A helical minibinder against a thioredoxin family protein from Evansella clarkii

The surface covered by the binder lay mainly on two helices of the target, a thioredoxin family protein from Evansella clarkii, and extended to neighboring loops and the amino-terminal region. It mixed nonpolar side chains with polar and charged ones, and the 79-residue minibinder faced it with its first and third helices. Every structure and outcome described here was a computed prediction, and none was measured in a laboratory.

The target sequence was: MMLNCFLWEGKILKKINSGRELSKIIEDSREPLLVYAFTPMCGTCRLAKQLLVVLEQTEGVPAIIEIDINYFKEEAAKWEISSVPCLLYIENSELRDKVYAFESVTKLYSFAKEQ

The starting binder sequence was: GESPLERIRRLFREFLEKMLKLYEEKGKKSKERKKEAKEAFEKFFKAFRKEYKKLKEEEKEIAILFLSGAVALFREVLN

Predicted starting complex, target first:
């Protein structure tokens, strides 16, 4: 059951562990990307991830990847990420917009779709 | 066919699509929209409970994520 195996592995969002890998994915993408920045010690980041897992199951939502911001200090500075959780909309290798509020599934859905 | 977890995922996606459509139709008669949302949630939750009982223990945490998201979205559509 290939679909069950992917969901069951407990990693629904693809995690990227290096700046080089992240840069390659962004440069190679012909479609918008959502980048979710978090830290392991952030309590609200767990709730944010739960909402993003839901969004990933929604048709038309860009691919969502996650990064532990502790390992992406250059990216944090470049994109002016001031806190976590943070969701970044990247298109054509450029940051188009970002949000820090994870209180509403419908607002996150609008953010993902309306760029 | 489908496994119980695959069926829950499909039920969840169908529910999401319905809720997001109702959300995008703001301005429609509020009473009718709320009625449709409630009926859809009741149908989803009834089917969810049936399939949840069949899940392996390791699959239950994922199913609860789907239920939690469904409840959150349902509350937003009702408001």
């Amino acid at each position: 059951m290939m679909l069950n195996c992917f969901l069951w592995e407990g990693k629904i969002l693809k995690k990227i562990n290096s700046g080089r890998e992240l840069s390659k994915i962004i440069e190679d993408s012909r479609e918008p990307l959502l980048v979710y920045a978090f830290t392991p010690m952030c309590g609200t980041c767990r709730l944010a991830k739960q909402l993003l897992v839901v969004l990933e199951q929604t048709e038309g939502v860009p691919a969502i990847i996650e990064i532990d911001i502790n390992y992406f200090k250059e990216e944090a500075a470049k994109w002016e990420i001031s806190s976590v959780p943070c969701l970044l909309y990247i298109e054509n290798s450029e940051l188009r917009d970002k949000v820090y509020a994870f209180e509403s599934v419908t607002k996150l859905y609008s953010f993902a779709k309306e760029q | 066919g489908e496994s119980p977890l695959e069926r829950i995922r499909r039920l969840f996606r169908e529910f999401l699509e319905k809720m997001l459509k109702l959300y995008e139709e703001k301005g429609k008669k509020s009473k009718e929209r709320k009625k449709e949302a409630k009926e859809a949630f009741e149908k989803f939750f009834k089917a969810f409970r049936k399939e949840y009982k069949k899940l392996k223990e390791e699959e239950k945490e994922i199913a609860i994520l789907f239920l939690s998201g469904a409840v959150a979205l349902f509350r937003e559509v009702l408001n």

All mutations were made in the binder. Each mutant was compared with its parent, the best design up to that point.

1. The first mutant carried histidine in place of Arg13 and lysine in place of Glu58. Arg13, on helix 1, had rested against the target's Gln57, while Glu58, on helix 3, had made no lasting contact. The mutant ranked worse and was set aside. It could not be placed reliably on the target, and the effects of shortening one side chain and reversing the charge of another could not be separated.

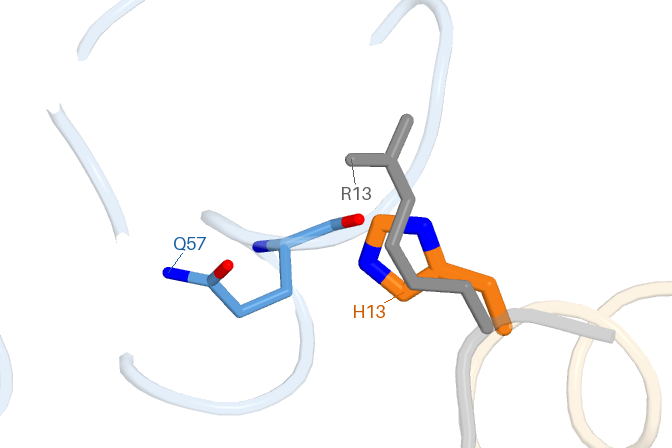
Histidine in place of Arg13 near the target's Gln57, with the old side chain in gray, the new one in orange and target residues in blue. Only one of the repeated predictions is pictured each time, with dashes for its possible hydrogen bonds; a bond that most other predictions lack is treated as absent in the text.

2. Glutamine was put in place of Glu17, a helix 1 residue whose negative charge lay near that of the target's Glu59. The modelled interaction got stronger, and this mutant became the parent. Gln17 only grazed Glu59, so the gain probably came from removing repulsion while keeping a polar side chain of similar size.

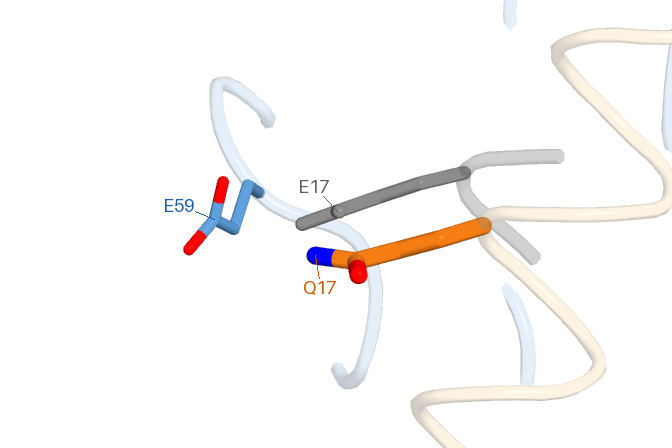
Glutamine in place of Glu17, beside the target's Glu59.

3. Alanine was tested in place of Arg9, which reached from helix 1 to lie against the target's Gln57 and hydrogen-bond to it. The predicted effect was strongly negative, and the parent was retained. No dependable binding arrangement emerged, plausibly because a methyl group has neither arginine's reach nor its hydrogen-bond donors.

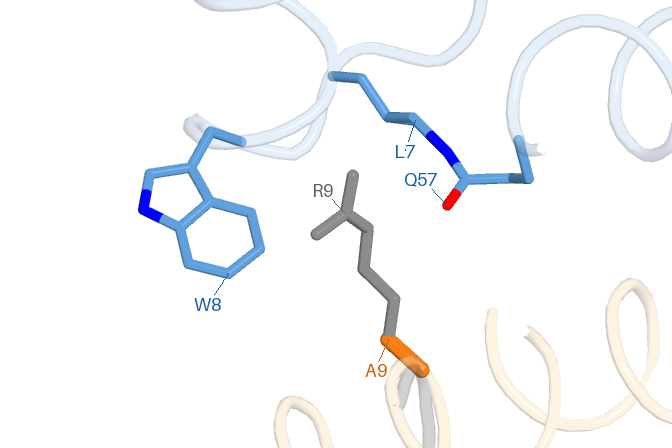
Alanine in place of Arg9, overlaid on the earlier design's pose, with the target's Leu7, Trp8 and Gln57.

4. On helix 3, glutamine was introduced in place of Glu76. The glutamate had nestled against the target's Ser104, Val105 and Thr106, hydrogen-bonding to the backbone of the latter two and to the Thr106 side chain. This mutant was predicted to bind much more weakly and was dropped. Its position on the target was uncertain. Val105 and Thr106 begin a helix, where exposed backbone NH groups suit a negatively charged acceptor, and a neutral amide was probably a poor substitute despite its similar shape.

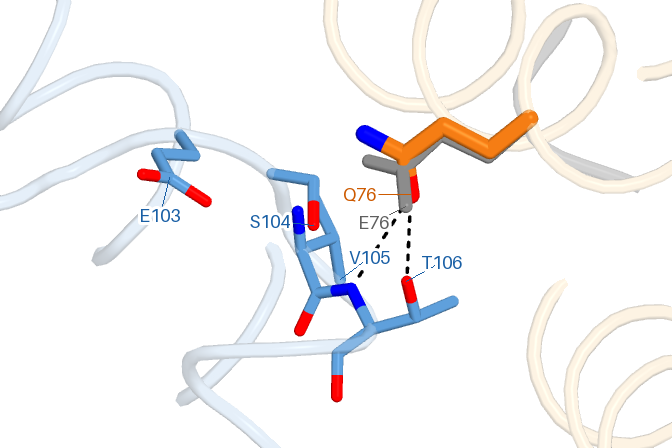
Glutamine in place of Glu76, with the target's Glu103, Ser104, Val105 and Thr106.

5. Isoleucine in place of Arg9 put a branched hydrocarbon where the parent had a hydrogen bond to the target's Gln57. The mutant ranked far worse and was discarded. As with alanine, the complex could not be modelled with confidence, suggesting that nonpolar bulk did not replace arginine's long reach and polar tip.

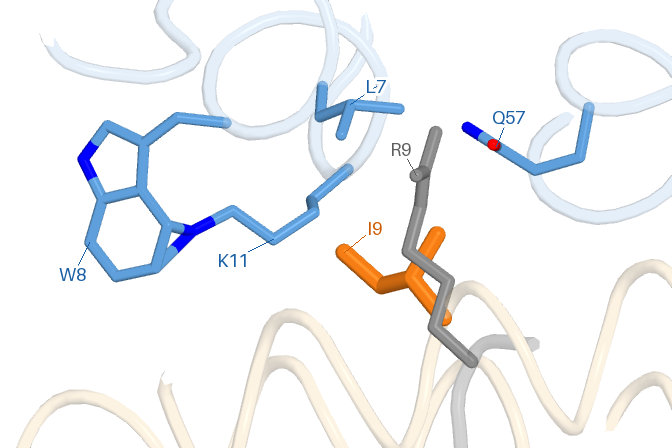
Isoleucine in place of Arg9, with the target's Leu7, Trp8, Lys11 and Gln57.

6. The next mutation was isoleucine in place of Leu16, which sat on helix 1 against the target's Val54 and Gln57. It was predicted to stabilize the complex greatly and was carried forward. Ile16 kept those partners and added the target's Thr58, which the binder's Leu20 ceased to touch. Branching nearer the backbone may have fitted this patch better, although so modest a change in contacts did not fully explain the size of the gain.

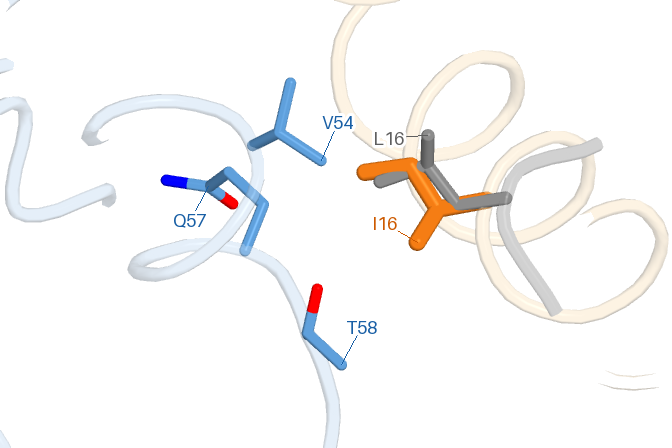
Isoleucine in place of Leu16, among the target's Val54, Gln57 and Thr58.

7. Alanine was placed on helix 3 in place of Phe66, whose ring had lain against the target's Ile12, Val53 and Gln57. The modelled interaction got much weaker, so the parent stood. Ala66 touched the target's Trp8 instead, and the binder's Arg9 and Ile16 both lost Gln57. New contacts from the binder's Leu20 and Leu65 did not compensate. The ring probably both filled space and held the neighboring contacts in register.

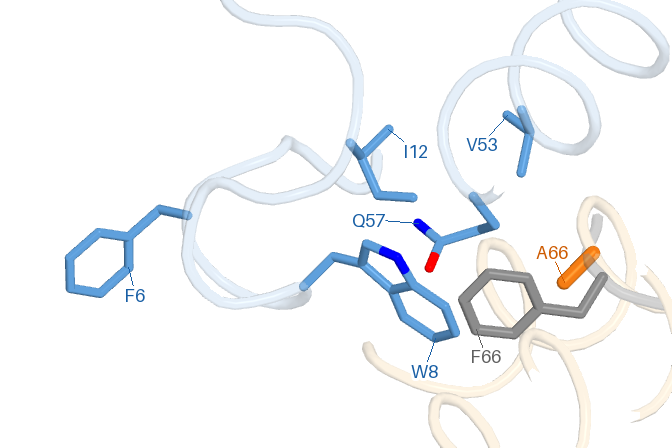
Alanine in place of Phe66, with the target's Phe6, Trp8, Ile12, Val53 and Gln57.

8. This mutant combined valine in place of Ile16 with valine in place of Glu76. Ile16 had touched the target's Val54, Gln57 and Thr58, and Glu76 had hydrogen-bonded to its Ser104, Val105 and Thr106. The pair ranked far worse and was not kept. No reliable complex was obtained. Losing the carboxylate could have sufficed, given the result with glutamine, but the smaller residue at position 16 may also have contributed.

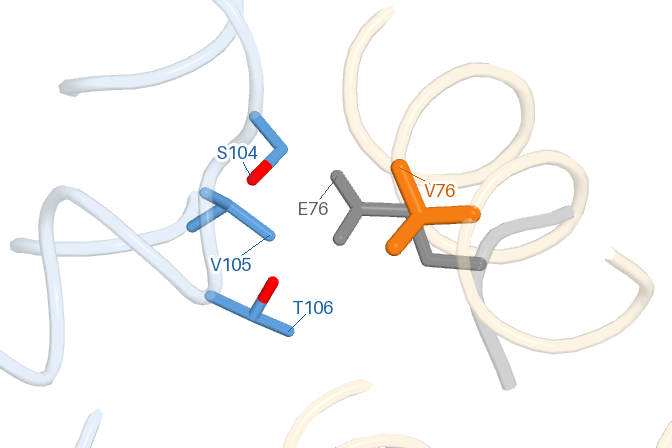
Valine in place of Glu76, facing the target's Ser104, Val105 and Thr106.

9. Helix 3 received lysine in place of Ser68 and leucine in place of Ala72. Ser68 had touched the target's Gln50, while Ala72 had scarcely reached its Leu51 and Val105. The mutant was predicted to bind more tightly and became the parent. Leu72 settled against Leu51, whereas Lys68 lay near the like charge of the target's Arg46, and the binder's Phe12 lost contact with the target's Val53. Better nonpolar packing by leucine was a plausible explanation, but neither mutation was tested alone.

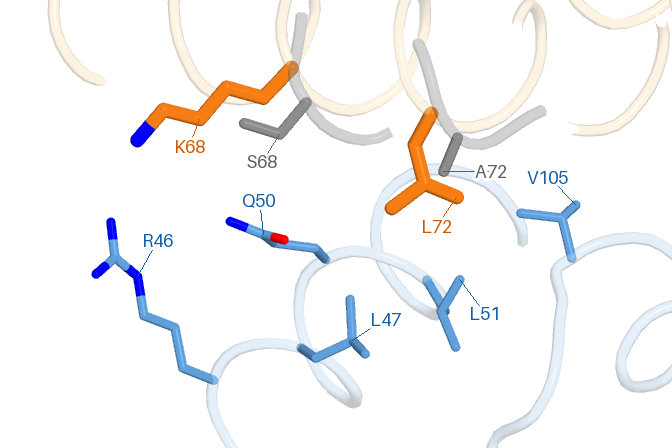
Leucine in place of Ala72 and lysine in place of Ser68, with the target's Arg46, Leu47, Gln50, Leu51 and Val105.

10. Serine was tried in place of Arg9, which in this parent bridged the target's Gly10 backbone and Gln57 with hydrogen bonds. The predicted effect was large and negative, and the mutation was rejected. Ser9 lay against the target's Trp8 and Lys11. The binder's Arg13 lost its hydrogen bond to the Gln57 backbone, and Ile16 left the target's Gln57 and Thr58. Serine, although polar, was presumably too short to form the bridge.

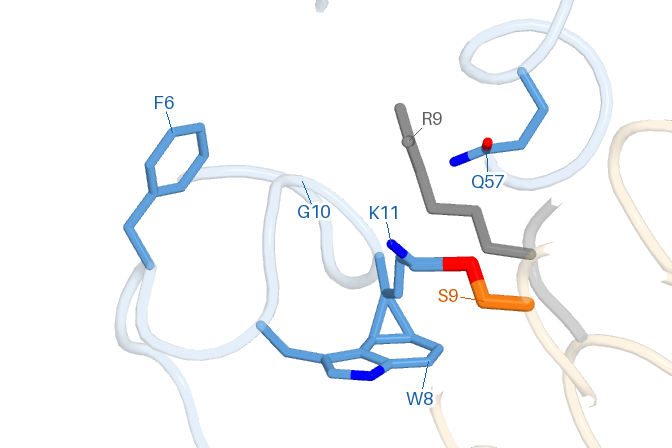
Serine in place of Arg9, with the target's Phe6, Trp8, Gly10, Lys11 and Gln57.

11. Alanine in place of Pro4 was paired with leucine in place of Arg9. Pro4, early in helix 1, had no persistent partner on the target, while Arg9 linked the target's Gly10 and Gln57. Together they were predicted to destabilize the complex severely, and neither was retained. Ala4 likewise made no lasting contact, and Leu9 touched Gln57 without hydrogen bonds. The other results at position 9 made the loss of arginine the likelier cause.

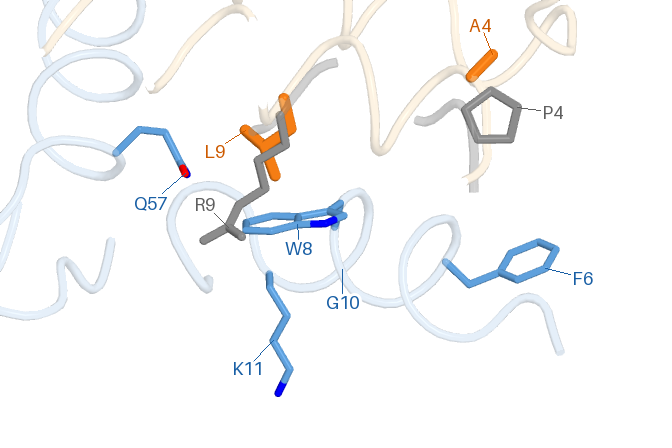
Leucine in place of Arg9 and alanine in place of Pro4, with the target's Phe6, Trp8, Gly10, Lys11 and Gln57.

12. Alanine in place of Arg9 was examined in the current parent, where the arginine bonded to the target's Gly10 as well as Gln57. The mutant ranked far worse and was dropped. Ala9 touched the target's Phe6, while the binder's Arg13 lost its bond to the Gln57 backbone and Ile16 lost Gln57. The intervening gains had apparently not made the arginine dispensable.

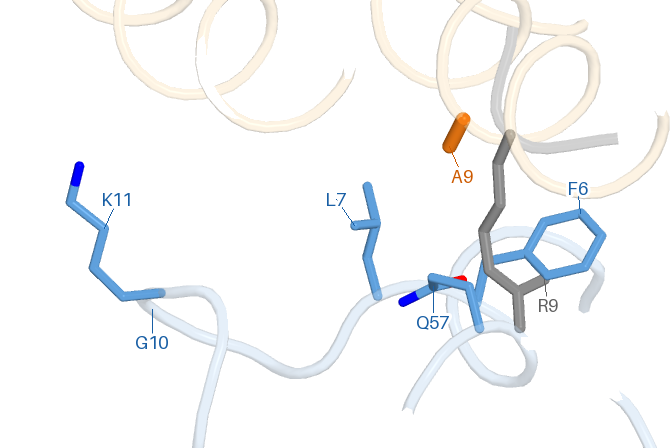
Alanine in place of Arg9, with the target's Phe6, Leu7, Gly10, Lys11 and Gln57.

13. Further along helix 1, valine was put in place of Leu20, which had leaned on the target's Tyr109. Predicted binding became much weaker, leaving the parent unchanged. Val20 touched both Tyr109 and the target's Thr58, and the binder's Glu24 gained a hydrogen bond to Tyr109. However, the binder's Arg9 and Phe66 no longer packed against the target's Gln57. The shorter side chain may have shifted the binder at the expense of that site.

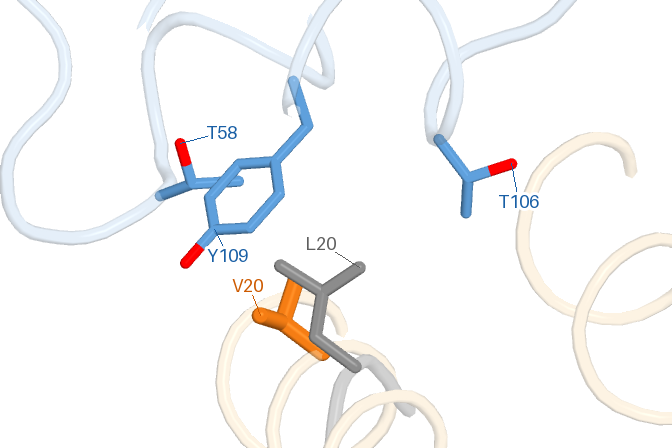
Valine in place of Leu20, with the target's Thr58, Thr106 and Tyr109.

14. Phenylalanine was introduced in place of Leu72, the helix 3 residue resting on the target's Leu51. The modelled interaction got weaker, and leucine was kept. Phe72 reached the target's Leu47 and Val105 as well as Leu51, so the contacts did not explain the decline. The rigid ring may simply have fitted less well.

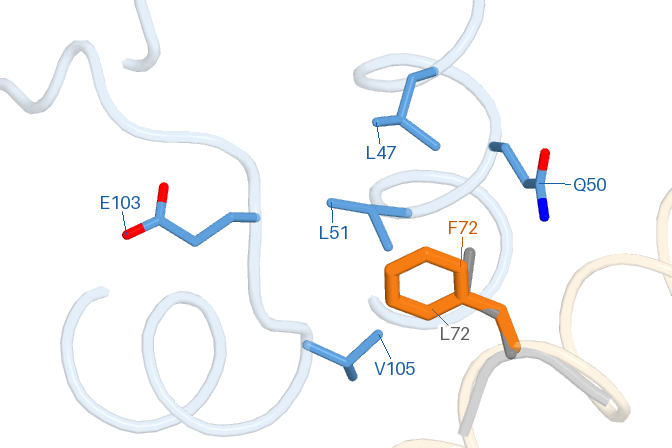
Phenylalanine in place of Leu72, with the target's Leu47, Gln50, Leu51, Glu103 and Val105.

15. This mutant had leucine in place of Arg13 and isoleucine in place of the binder's Glu59, a helix 3 residue with no lasting target contact. Arg13 had hydrogen-bonded to the target's Gln57 backbone and formed a salt bridge with the target's Glu59. The mutant was predicted to bind far more weakly and was discarded. Leu13 only rested against Gln57, Ile59 found no partner, and the binder's Ile16 lost the target's Gln57 and Thr58. Losing arginine's polar interactions was the likelier cause, although that mutation was not isolated.

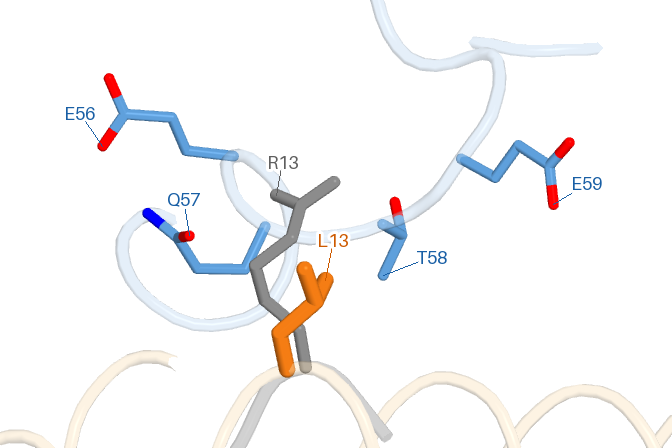
Leucine in place of Arg13, with the target's Glu56, Gln57, Thr58 and Glu59.

16. Isoleucine in place of Arg9 was also tested in this parent, where the arginine spanned the target's Gly10 and Gln57. The predicted effect was strongly negative, and the parent was retained. Ile9 lay against the target's Leu3 and Leu7, while the binder's Arg13 and Ile16 lost contacts around Gln57. New nonpolar packing seemingly could not replace the hydrogen-bonded bridge.

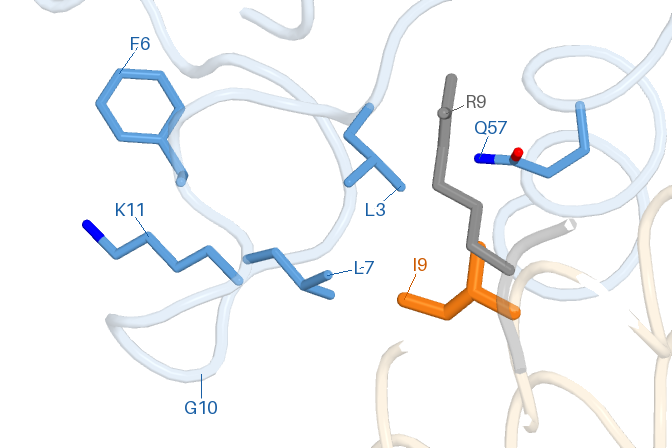
Isoleucine in place of Arg9, with the target's Leu3, Phe6, Leu7, Gly10, Lys11 and Gln57.

The best design was therefore mutant 9, which carried Ile16, Gln17, Lys68 and Leu72. It ranked far better than the starting binder, and its interface was predicted with confidence.

Its sequence was: GESPLERIRRLFREFIQKMLKLYEEKGKKSKERKKEAKEAFEKFFKAFRKEYKKLKEEEKEIAILFLKGAVLLFREVLN

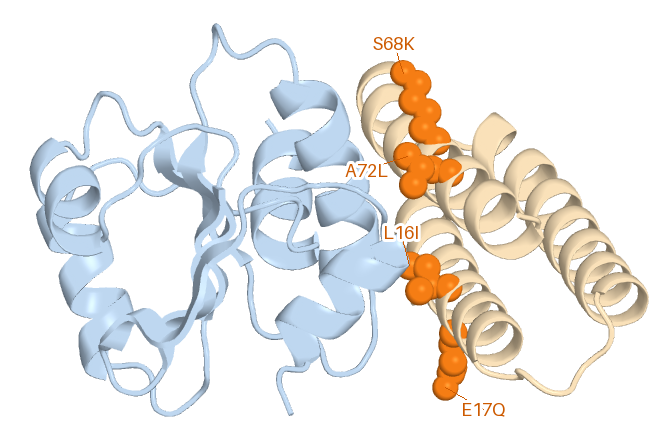
The whole final complex, with the target in pale blue, the binder in pale orange and side chains that differ from the start as orange spheres.

The predictions favored a binder with two polar anchors. One was Arg9, long enough to hydrogen-bond to the target's Gly10 backbone and Gln57, probably supported by the binder's Arg13 at the target's Gln57 and Glu59. The other was the carboxylate of Glu76, at the start of the target helix bearing Val105 and Thr106.

Around these anchors, the predictions favored well-fitted nonpolar side chains on the binder: a large ring at position 66 against the target's Ile12, Val53 and Gln57, isoleucine at 16 against its Val54 and Thr58, leucine at 20 against its Tyr109, and leucine over phenylalanine at 72 against its Leu51. They disfavored a negative charge at position 17 beside the target's Glu59, short or nonpolar residues at 9, loss of the charge at 76, and smaller side chains at 20 or 66. Contacts gained elsewhere did not rescue mutants that loosened the binder's hold around the target's Gln57.